Engineer: The target's site includes a tryptophan, its only one, on a helix. What surrounds it, and what are we working with?

Analyst: The target is Ribonuclease VapC, the toxin half of a bacterial toxin-antitoxin pair. The tryptophan shares its site with greasy and aromatic side chains, several arginines and a few acidic residues. The binder is a 69-residue miniprotein. Every structure and binding outcome we discuss is computed; nothing here has been measured in a laboratory.

Engineer: Then here are the two sequences, numbered along each chain.
Target, Ribonuclease VapC: MIGLDTNVLVRYMAQDDPIQSKIATDFIERRLTDSDPGFTSIVAMAETAWVLQHAYGLSGAEVARAIERTLQTDVLVVENEQEIFTATVALREGRGSFADALIAALGARAGCSATVTFDRRALRLPGFELLSVP
Starting binder: QRRRLRPSDFIDKDEVSDSALDNVEAFLDELDAGEDDDEEVGGFGFSRATLRSFARSAARPLRKKRARQ

Co-folded model of the target and the binder:
Amino acid sequence: MIGLDTNVLVRYMAQDDPIQSKIATDFIERRLTDSDPGFTSIVAMAETAWVLQHAYGLSGAEVARAIERTLQTDVLVVENEQEIFTATVALREGRGSFADALIAALGARAGCSATVTFDRRALRLPGFELLSVP
Amino acid sequence: QRRRLRPSDFIDKDEVSDSALDNVEAFLDELDAGEDDDEEVGGFGFSRATLRSFARSAARPLRKKRARQ
């Protein structure tokens, strides 16, 4: 099993570099198999979502689609698939950033009753509470 | 239900929003305002140079599409 860095995933998805996109495509489509898959960590997935949004200018729905497709492909193993999916739902609904939704989802998986934040914008997402002076 | 997917299943270039180019150009302007190509941008340790490479690659086909319209 081989780990995939964010730039390999992005070049594969975007097909926007004539050299690196071809190399990524050959690796993912010819060398990875169901029995010897690629691994995508939670950090790589959060980085991918960020890059697609900011450097590629994609909408929340477009980013969510790209991430959801990684959960569906037979040659990739995605770390914490349930939390990743929860974060794509938040992104489609415009409730906040992929990373914030993922933070709250990971906290809930760990048994946290809430995730505290100073950022009022995160309160649009389930699981956050404002950390303030009583 | 895992299955074999193609790049267009992840990003369908024909369905990408028309505003994507405007977003990419704004992002490139932010990167060009920075002084240090090795400075990390965002929370994830991407260098400014790496992000500029992504954004320039994203912009090329979008600029061509807009020019035909």
């Amino acid at each position: 099993m081989i780990g995939l860095d964010t730039n390999v995933l992005v070049r594969y998805m975007a097909q926007d570099d004539p050299i690196q996109s071809k190399i990524a495509t050959d690796f993912i489509e010819r060398r990875l198999t169901d029995s010897d898959p690629g691994f995508t960590s939670i950090v790589a997935m959060a980085e991918t979502a960020w890059v697609l949004q900011h450097a590629y200018g994609l909408s929340g729905a477009e980013v969510a689609r790209a991430i959801e497709r990684t959960l569906q492909t037979d040659v990739l193993v995605v770390e914490n698939e349930q939390e990743i999916f929860t974060a794509t739902v938040a992104l489609r609904e415009g409730r906040g950033s992929f990373a914030d939704a993922l933070i709250a989802a990971l906290g809930a998986r760990a048994g946290c009753s809430a995730t505290v934040t100073f950022d009022r914008r995160a309160l649009r997402l389930p699981g956050f509470e404002l950390l303030s002076v009583p | 239900q895992r299955r074999r997917l193609r790049p267009s299943d992840f990003i369908d270039k024909d369905e990408v929003s028309d505003s994507a180019l405007d977003n990419v150009e704004a992002f490139l302007d932010e990167l060009d305002a920075g002084e240090d190509d090795d400075e990390e941008v965002g929370g994830f340790g991407f260098s400014r140079a790496t992000l500029r490479s992504f954004a320039r690659s994203a912009a090329r086909p979008l600029r061509k599409k807009r020019a035909r319209q």

Engineer: Take p.Asp9Thr/p.Asn23Asp/p.Phe44Leu/p.Phe46Thr in the binder, three loop positions plus Asn23 on its first helix. What outcome for binding would you anticipate?

Analyst: A decline, by prediction, so the start remains the best design so far. Binder Phe44 packs on target Ala46, Glu47 and Trp50, but Leu44 keeps only Glu47. Phe46 packs on target Thr6, Glu47 and Val51; Thr46 just hydrogen-bonds to Glu47. Asp23 also loses Asn23's hydrogen bond to the backbone of target Gly57. Losing two aromatic rings from a greasy patch probably costs binding, though the four swaps can't be separated.

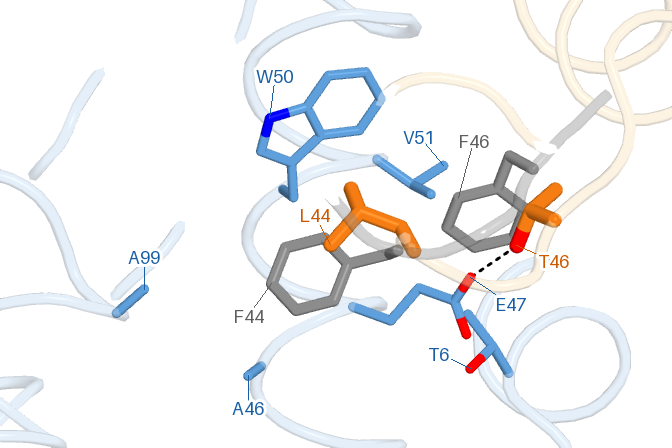
Binder swaps p.Phe46Thr and p.Phe44Leu, old side chains gray and new ones orange, with target Thr6, Ala46, Glu47, Trp50, Val51 and Ala99 in blue. The close-ups each come from a single predicted structure, whose polar contacts are dashed; some don't hold up in repeat predictions, and the text doesn't count them.

Engineer: Next, p.Ile11Tyr alone, in the binder's first loop. Would you keep the variant or drop it?

Analyst: Drop it; binding is predicted to suffer badly. Ile11 packs on target Met13, Ala14 and Leu58. Tyr11 still reaches Ala14 and Leu58 and adds Tyr56, but gives up Met13. Elsewhere, binder Arg4 loses its salt bridge with target Asp74. A bulkier, more polar side chain seems to suit this greasy spot poorly.

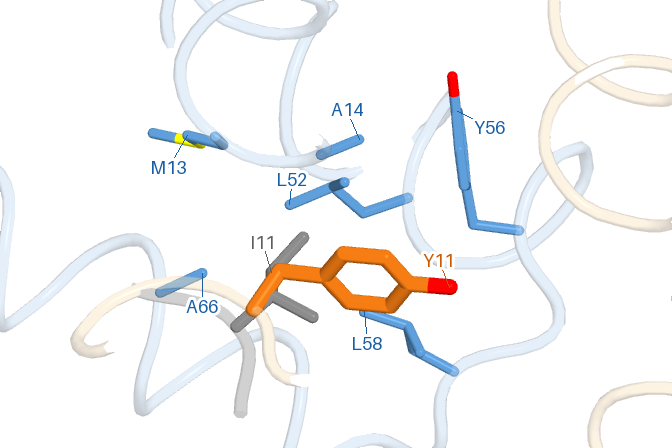
Binder swap p.Ile11Tyr with target Met13, Ala14, Leu52, Tyr56, Leu58 and Ala66.

Engineer: Would p.Arg6Glu/p.Ser17Tyr/p.Leu51Phe/p.Phe54Tyr help or hurt the interaction with the target? The first two are in the loop, the others on the second helix.

Analyst: Hurt, and by a large predicted margin. In the best design so far, Phe54 packs on target Asn7, Val10, Arg11, Val51 and Tyr56, Leu51 packs on Trp50, and the backbone at Ser17 hydrogen-bonds to Glu62. Arg6 only grazes Tyr12 and Glu29. The model doesn't settle on a pose for this variant, so its new contacts can't be read and no single swap can be blamed.

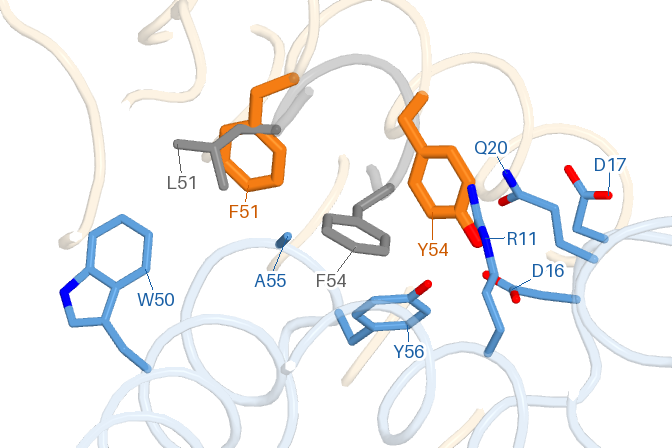
Binder swaps p.Phe54Tyr and p.Leu51Phe, laid onto the earlier design's pose, with target Arg11, Asp16, Asp17, Gln20, Trp50, Ala55 and Tyr56.

Engineer: What's p.Phe44Asn/p.Leu51Thr/p.Ala55Gln/p.Ser57Tyr likely to do to binding?

Analyst: Likely diminish it, with a large predicted loss. Phe44 and Leu51 both pack on target Trp50, Ala55 sits against the target's own Ala55, and Ser57 touches Asp16. Again the variant has no reliable modelled pose. Polar Asn and Thr are probably poor partners for the tryptophan, but the result belongs to all four swaps together.

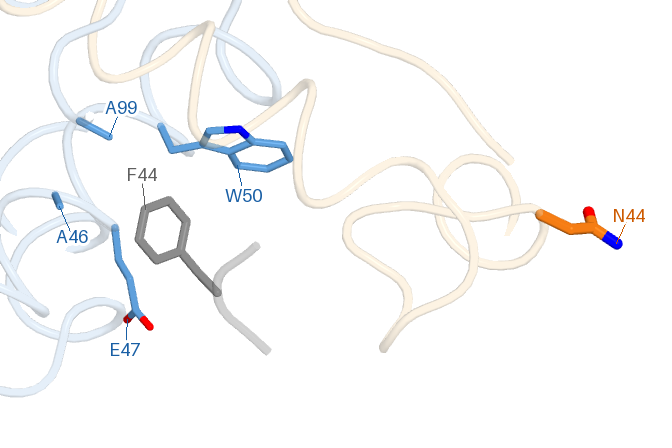
Binder swap p.Phe44Asn, laid onto the earlier design's pose, with target Ala46, Glu47, Trp50 and Ala99.

Engineer: How's binding affected by p.Arg4Ile/p.Arg6Met/p.Pro7Gly/p.Ala58Asn? That's three loop swaps and one on the second helix.

Analyst: Negatively, and strongly, according to the model. Arg4 forms a salt bridge with target Asp74, Pro7 packs on Tyr12 and Gln15, and Ala58 packs on Tyr56. Uncharged Ile can't replace that salt bridge, which may be part of the loss. The variant's own pose is too uncertain to say more.

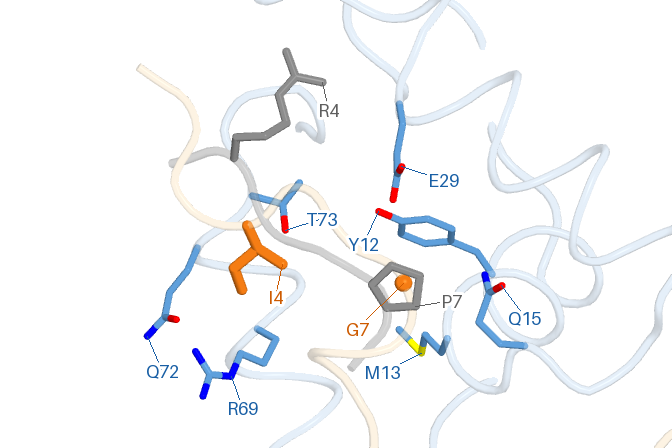
Binder swaps p.Pro7Gly and p.Arg4Ile with target Tyr12, Met13, Gln15, Glu29, Arg69, Gln72 and Thr73.

Engineer: Now p.Ser53Asn by itself, on the second helix. Summarise its binding consequence for the target.

Analyst: Enhanced binding, by prediction, so Asn53 is carried forward in the new best design. Ser53 hydrogen-bonds to target Arg11, and so does Asn53. The listed contact is unchanged, so it doesn't explain the gain; perhaps a larger polar side chain simply suits the arginine better.

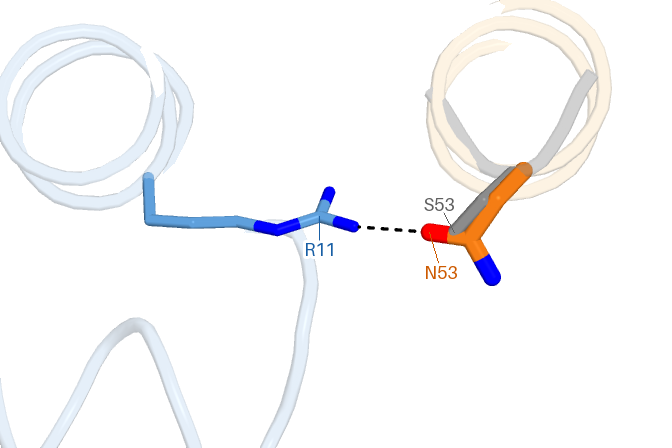
Binder swap p.Ser53Asn with target Arg11.

Engineer: On that design, try p.Arg2Thr/p.Pro7Lys/p.Phe10Glu/p.Val16His, all in the first loop. What outcome would you anticipate?

Analyst: A steep decline, as modelled. Arg2 makes a salt bridge with target Glu81 and hydrogen bonds to the backbone of Leu71, Thr73 and Leu76. Phe10 packs on Tyr12, Met13, Ala66, Arg69 and Thr70, while Val16 packs on Leu58. Putting a charged Glu where Phe10 sits among greasy neighbors probably hurts, but four anchors change at once and the new pose isn't dependable.

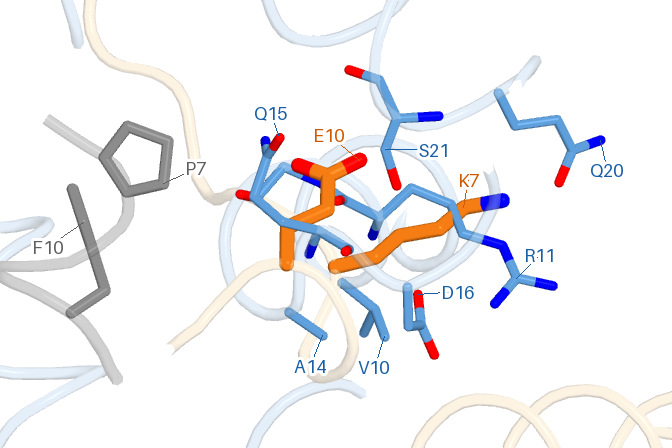
Binder swaps p.Phe10Glu and p.Pro7Lys, laid onto the earlier design's pose, with target Val10, Arg11, Tyr12, Ala14, Gln15, Asp16, Gln20 and Ser21.

Engineer: And p.Phe27Tyr alone, on the first helix: keep it or drop it?

Analyst: Drop it; binding is predicted to weaken. Phe27 packs on target Trp50, His54 and Ala55, whereas Tyr27 retains only His54 and Ala55. Binder Glu15 gains a salt bridge with Arg65, which evidently doesn't compensate. Losing the tryptophan contact is a plausible cause in this design.

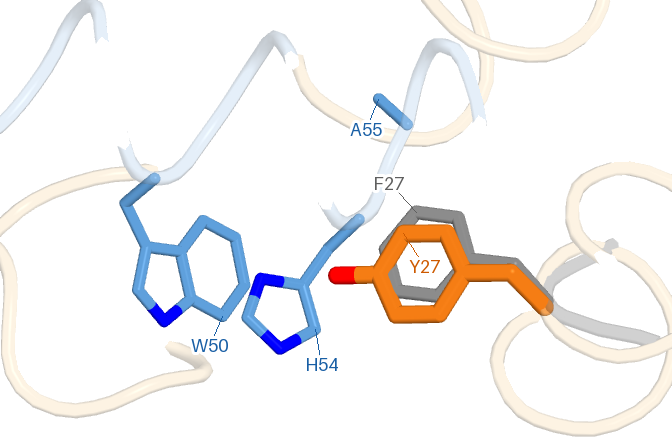
Binder swap p.Phe27Tyr with target Trp50, His54 and Ala55.

Engineer: Would p.Ser8Leu/p.Glu15Asn/p.Asn53Asp/p.Lys64Arg help or hurt?

Analyst: Hurt, with a large predicted loss. Asp53 turns the hydrogen bond with target Arg11 into a salt bridge, but it also places a negative charge near Asp17. That repulsion may offset the benefit. The other three positions have little or no target contact before or after, though hydrogen bonds from binder Arg2 and Arg3 to the target also disappear. The loss can't be pinned on one swap.

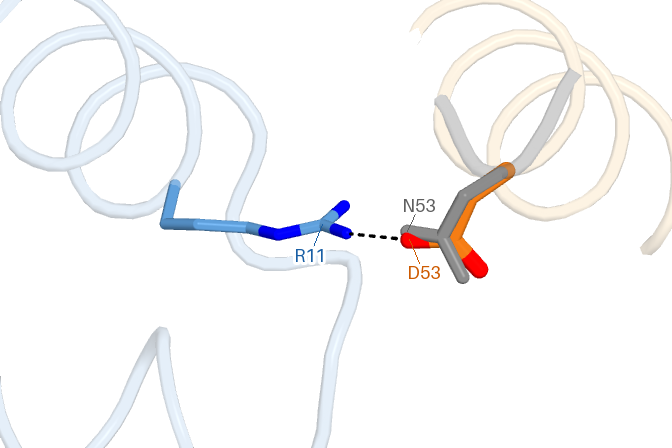
Binder swap p.Asn53Asp with target Arg11.

Engineer: What's p.Arg6Phe/p.Glu15Gln/p.Ala20Asp/p.Ala58Gly likely to do?

Analyst: Likely diminish binding, again by a large predicted margin. Only Ala58, on the second helix, has a firm contact beforehand: it packs on target Tyr56. Arg6, Glu15 and Ala20 merely skirt the target. With no trustworthy pose for the variant, the contacts don't explain why the fall is so large.

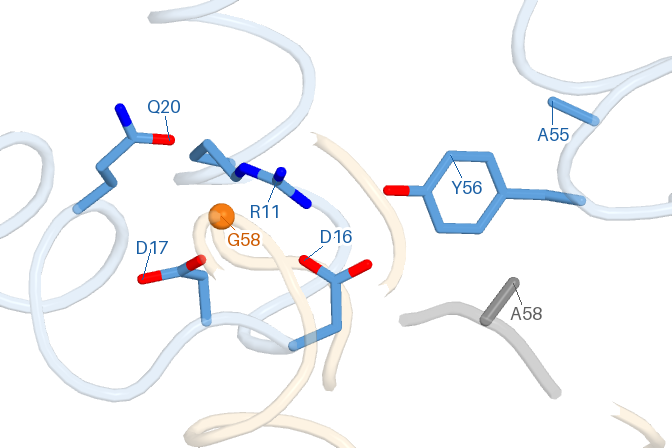
Binder swap p.Ala58Gly, laid onto the earlier design's pose, with target Arg11, Asp16, Asp17, Gln20, Ala55 and Tyr56.

Engineer: How's binding affected by p.Ala55Met alone, on the second helix?

Analyst: Negatively, and the predicted loss is large. The binder's small Ala55 packs against the target's Ala55. Met is much bigger, and the model finds no settled pose with it. Since this is a lone swap, the likely reading is that the position has little room for bulk.

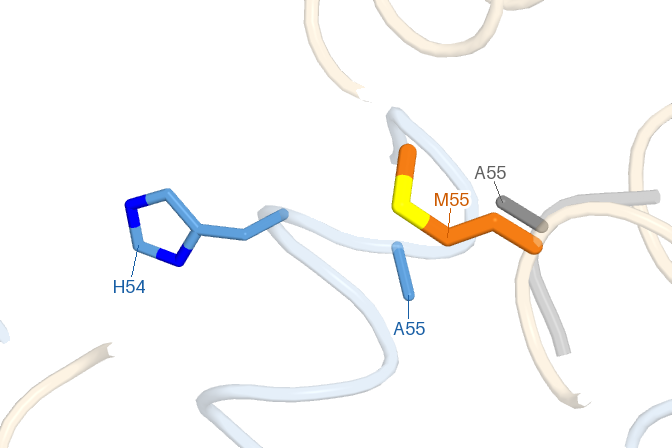
Binder swap p.Ala55Met with target His54 and Ala55.

Engineer: Summarise the consequence of p.Lys13Trp/p.Asn23Arg/p.Leu51Ala/p.Phe54Tyr, one loop swap and three on the helices.

Analyst: Enhanced binding, by prediction, and all four swaps carry forward. Trp13 still hydrogen-bonds to the backbone of target Ala14 and now also packs on Ala14 and Tyr56. Arg23 keeps Asn23's contacts with Gly57. Tyr54 keeps Asn7, Val10, Val51 and Tyr56 but not Arg11, and Ala51 gives up Trp50. The added aromatic surface of Trp13 may help, though the credit is shared.

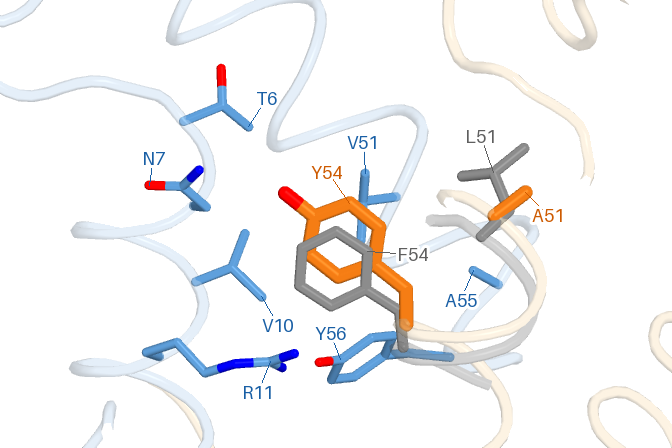
Binder swaps p.Phe54Tyr and p.Leu51Ala with target Thr6, Asn7, Val10, Arg11, Val51, Ala55 and Tyr56.

Engineer: From there, p.Tyr54Leu alone. What would you anticipate?

Analyst: A decline, the model says; Tyr54 stays. Tyr54 packs on target Asn7, Val10, Val51 and Tyr56, while Leu54 holds only Val51. Here the swap is isolated, and losing the broad aromatic ring is the likely reason.

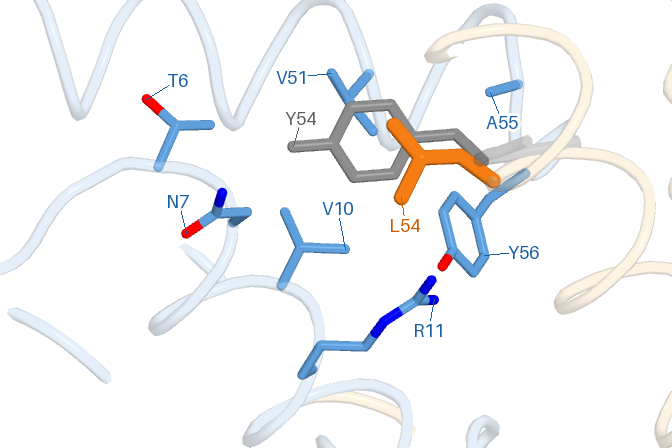
Binder swap p.Tyr54Leu with target Thr6, Asn7, Val10, Arg11, Val51, Ala55 and Tyr56.

Engineer: Would you keep or drop p.Ala20Met/p.Phe46Met, on the first helix and in the later loop?

Analyst: Drop it; predicted binding falls sharply. Oddly, Met20 gains packing on target Tyr56, Gly57 and Leu58, and Met46 keeps Phe46's contacts with Glu47, Trp50 and Val51. Binder Val16 does lose Leu58, and Arg2 a hydrogen bond to Thr73, but these contacts don't clearly account for so large a drop.

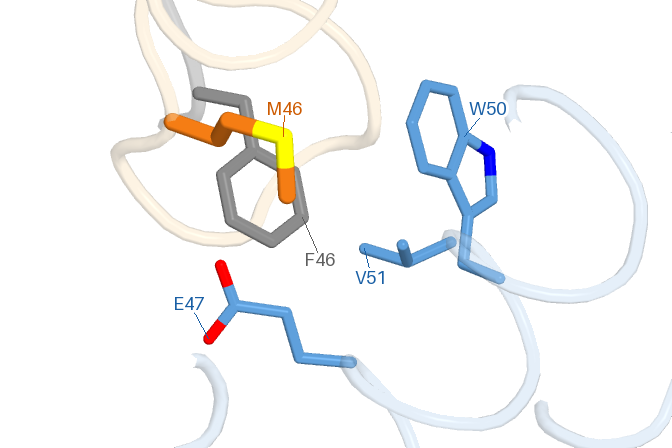
Binder swap p.Phe46Met with target Glu47, Trp50 and Val51.

Engineer: Would p.Phe46Leu/p.Ala51Leu/p.Tyr54Phe/p.Arg60Ala help or hurt the best design so far?

Analyst: Hurt, by prediction. Leu51 regains target Trp50 and Phe54 gains Arg11. Against that, Leu46 keeps Glu47 but loses Trp50 and Val51, and Ala60 can't make Arg60's hydrogen bond to the backbone of Asp16. Those losses may outweigh the gains, but the swaps aren't separated.

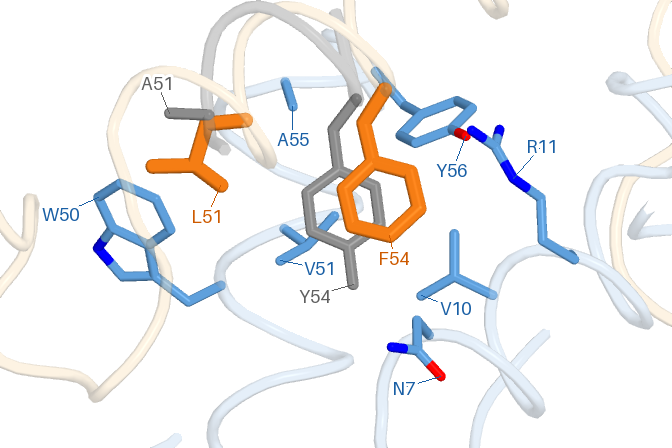
Binder swaps p.Tyr54Phe and p.Ala51Leu with target Asn7, Val10, Arg11, Trp50, Val51, Ala55 and Tyr56.

Engineer: What's p.Arg4His/p.Phe10Asp likely to do, both in the first loop?

Analyst: Likely diminish binding, and by a lot in the model. Phe10 packs on target Tyr12, Met13, Ala66, Arg69 and Thr70; Asp10 packs only on Gln15, with a backbone hydrogen bond to Arg69. His4 drifts from Asp74 toward Glu29, and binder Arg2 loses its salt bridge with Glu81. Replacing a greasy ring with a small charged group is the likeliest problem, though His4 may contribute.

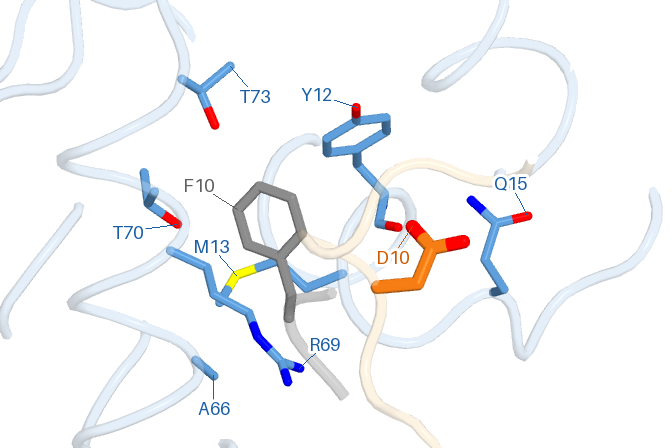
Binder swap p.Phe10Asp with target Tyr12, Met13, Gln15, Ala66, Arg69, Thr70 and Thr73.

Engineer: How's binding affected by p.Gln1Met/p.Tyr54Phe?

Analyst: Negatively, by prediction. Residue 1 only brushes target Gln72 either way. Phe54 keeps every contact of Tyr54 and adds Arg11, so the contacts don't explain the loss. Tyr's hydroxyl may matter here, but Met1 came along too.

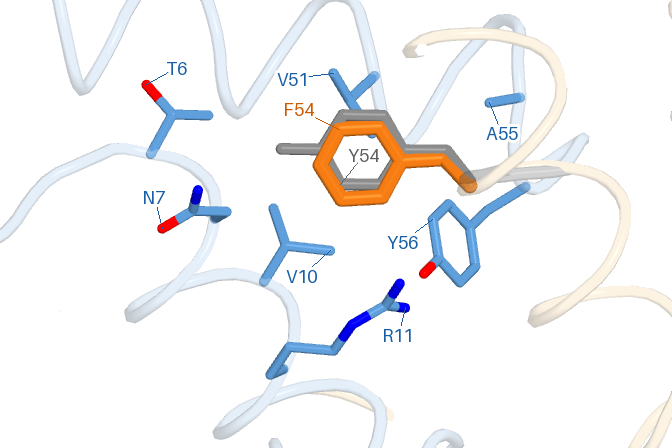
Binder swap p.Tyr54Phe with target Thr6, Asn7, Val10, Arg11, Val51, Ala55 and Tyr56.

Engineer: Summarise p.Arg4Lys/p.Phe27Tyr for me. The second swap is back, on a changed background.

Analyst: Enhanced binding is expected, and both swaps carry forward. Lys4 makes a backbone hydrogen bond to target Asp74, where Arg4 only came near, and it keeps a positive charge beside that acid. Phe27 had already lost Trp50 in this background, so Tyr27 gives up nothing: both pack on His54 and Ala55. That may be why Tyr is tolerated now, but the pair shares the credit.

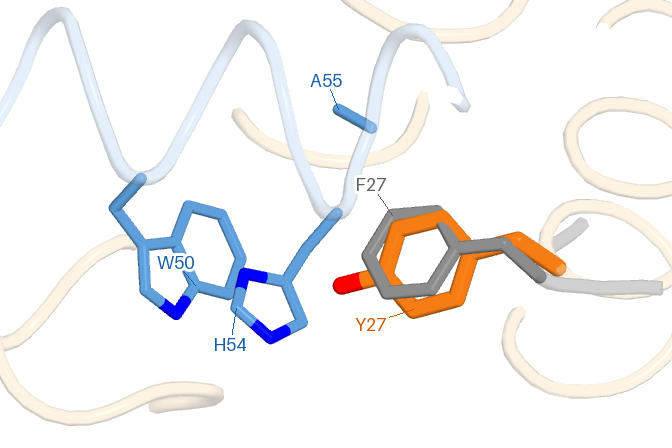
Binder swap p.Phe27Tyr with target Trp50, His54 and Ala55.

Engineer: And p.Asp37Pro/p.Lys64Ala, in a loop and on the second helix: what outcome would you anticipate?

Analyst: Essentially no change, as predicted, so the best design so far stands. Neither position has a steady target contact before or after, which fits the flat result. Two contacts elsewhere do vanish, one from the backbone at Ser8 to Arg65 and one between the two Ala55 residues, without a visible penalty.

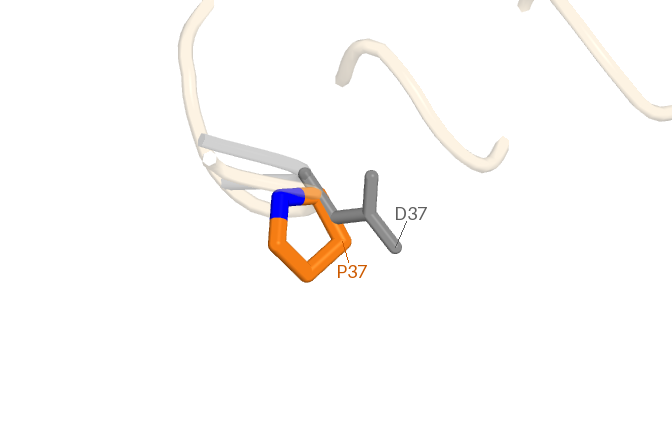
Binder swap p.Asp37Pro, with no target residue close enough to be drawn.

Engineer: So which design finishes on top?

Analyst: The one carrying Lys4, Trp13, Arg23, Tyr27, Ala51, Asn53 and Tyr54. It is predicted to bind far better than the start, with a confident modelled interface.
Final binder: QRRKLRPSDFIDWDEVSDSALDRVEAYLDELDAGEDDDEEVGGFGFSRATARNYARSAARPLRKKRARQ

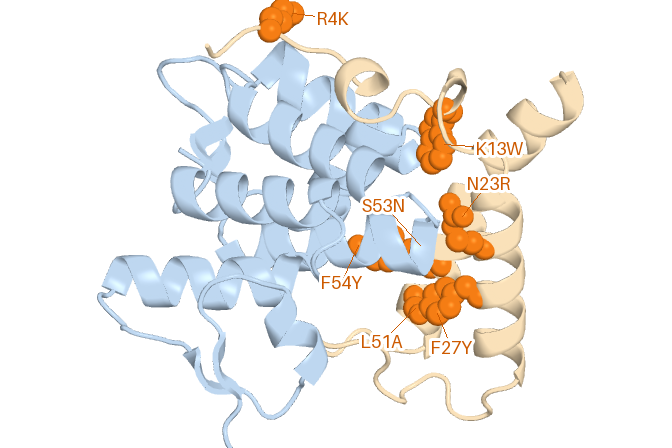
The whole final complex, target pale blue and binder pale orange, with side chains that differ from the start as orange spheres.

Engineer: What does this target want from a binder, then?

Analyst: The predictions favor greasy and aromatic side chains at the core. Keep Ile11 against target Met13, Ala14 and Leu58, and an aromatic at 54 against Val10, Val51 and Tyr56, with Tyr the better choice in the later design. Phe10, Phe44 and Phe46 look worth keeping too: every replacement tried there lost, though always alongside other swaps. Trp13 and Tyr27 each arrived in a winning combination, and Tyr27 lost when tried alone earlier, so its value seems to depend on background.

Engineer: And the polar positions?

Analyst: Asn53 suits target Arg11, while Asp there is doubtful with Asp17 nearby. A positive charge at 4 suits Asp74; Lys is favored, and Ile and His appeared only in losing groups. Keep binder Ala55 small, since Met alone costs a lot. Avoid putting acids in the greasy patch around Phe10. Positions 37 and 64 look free to vary, at least for the pair tried.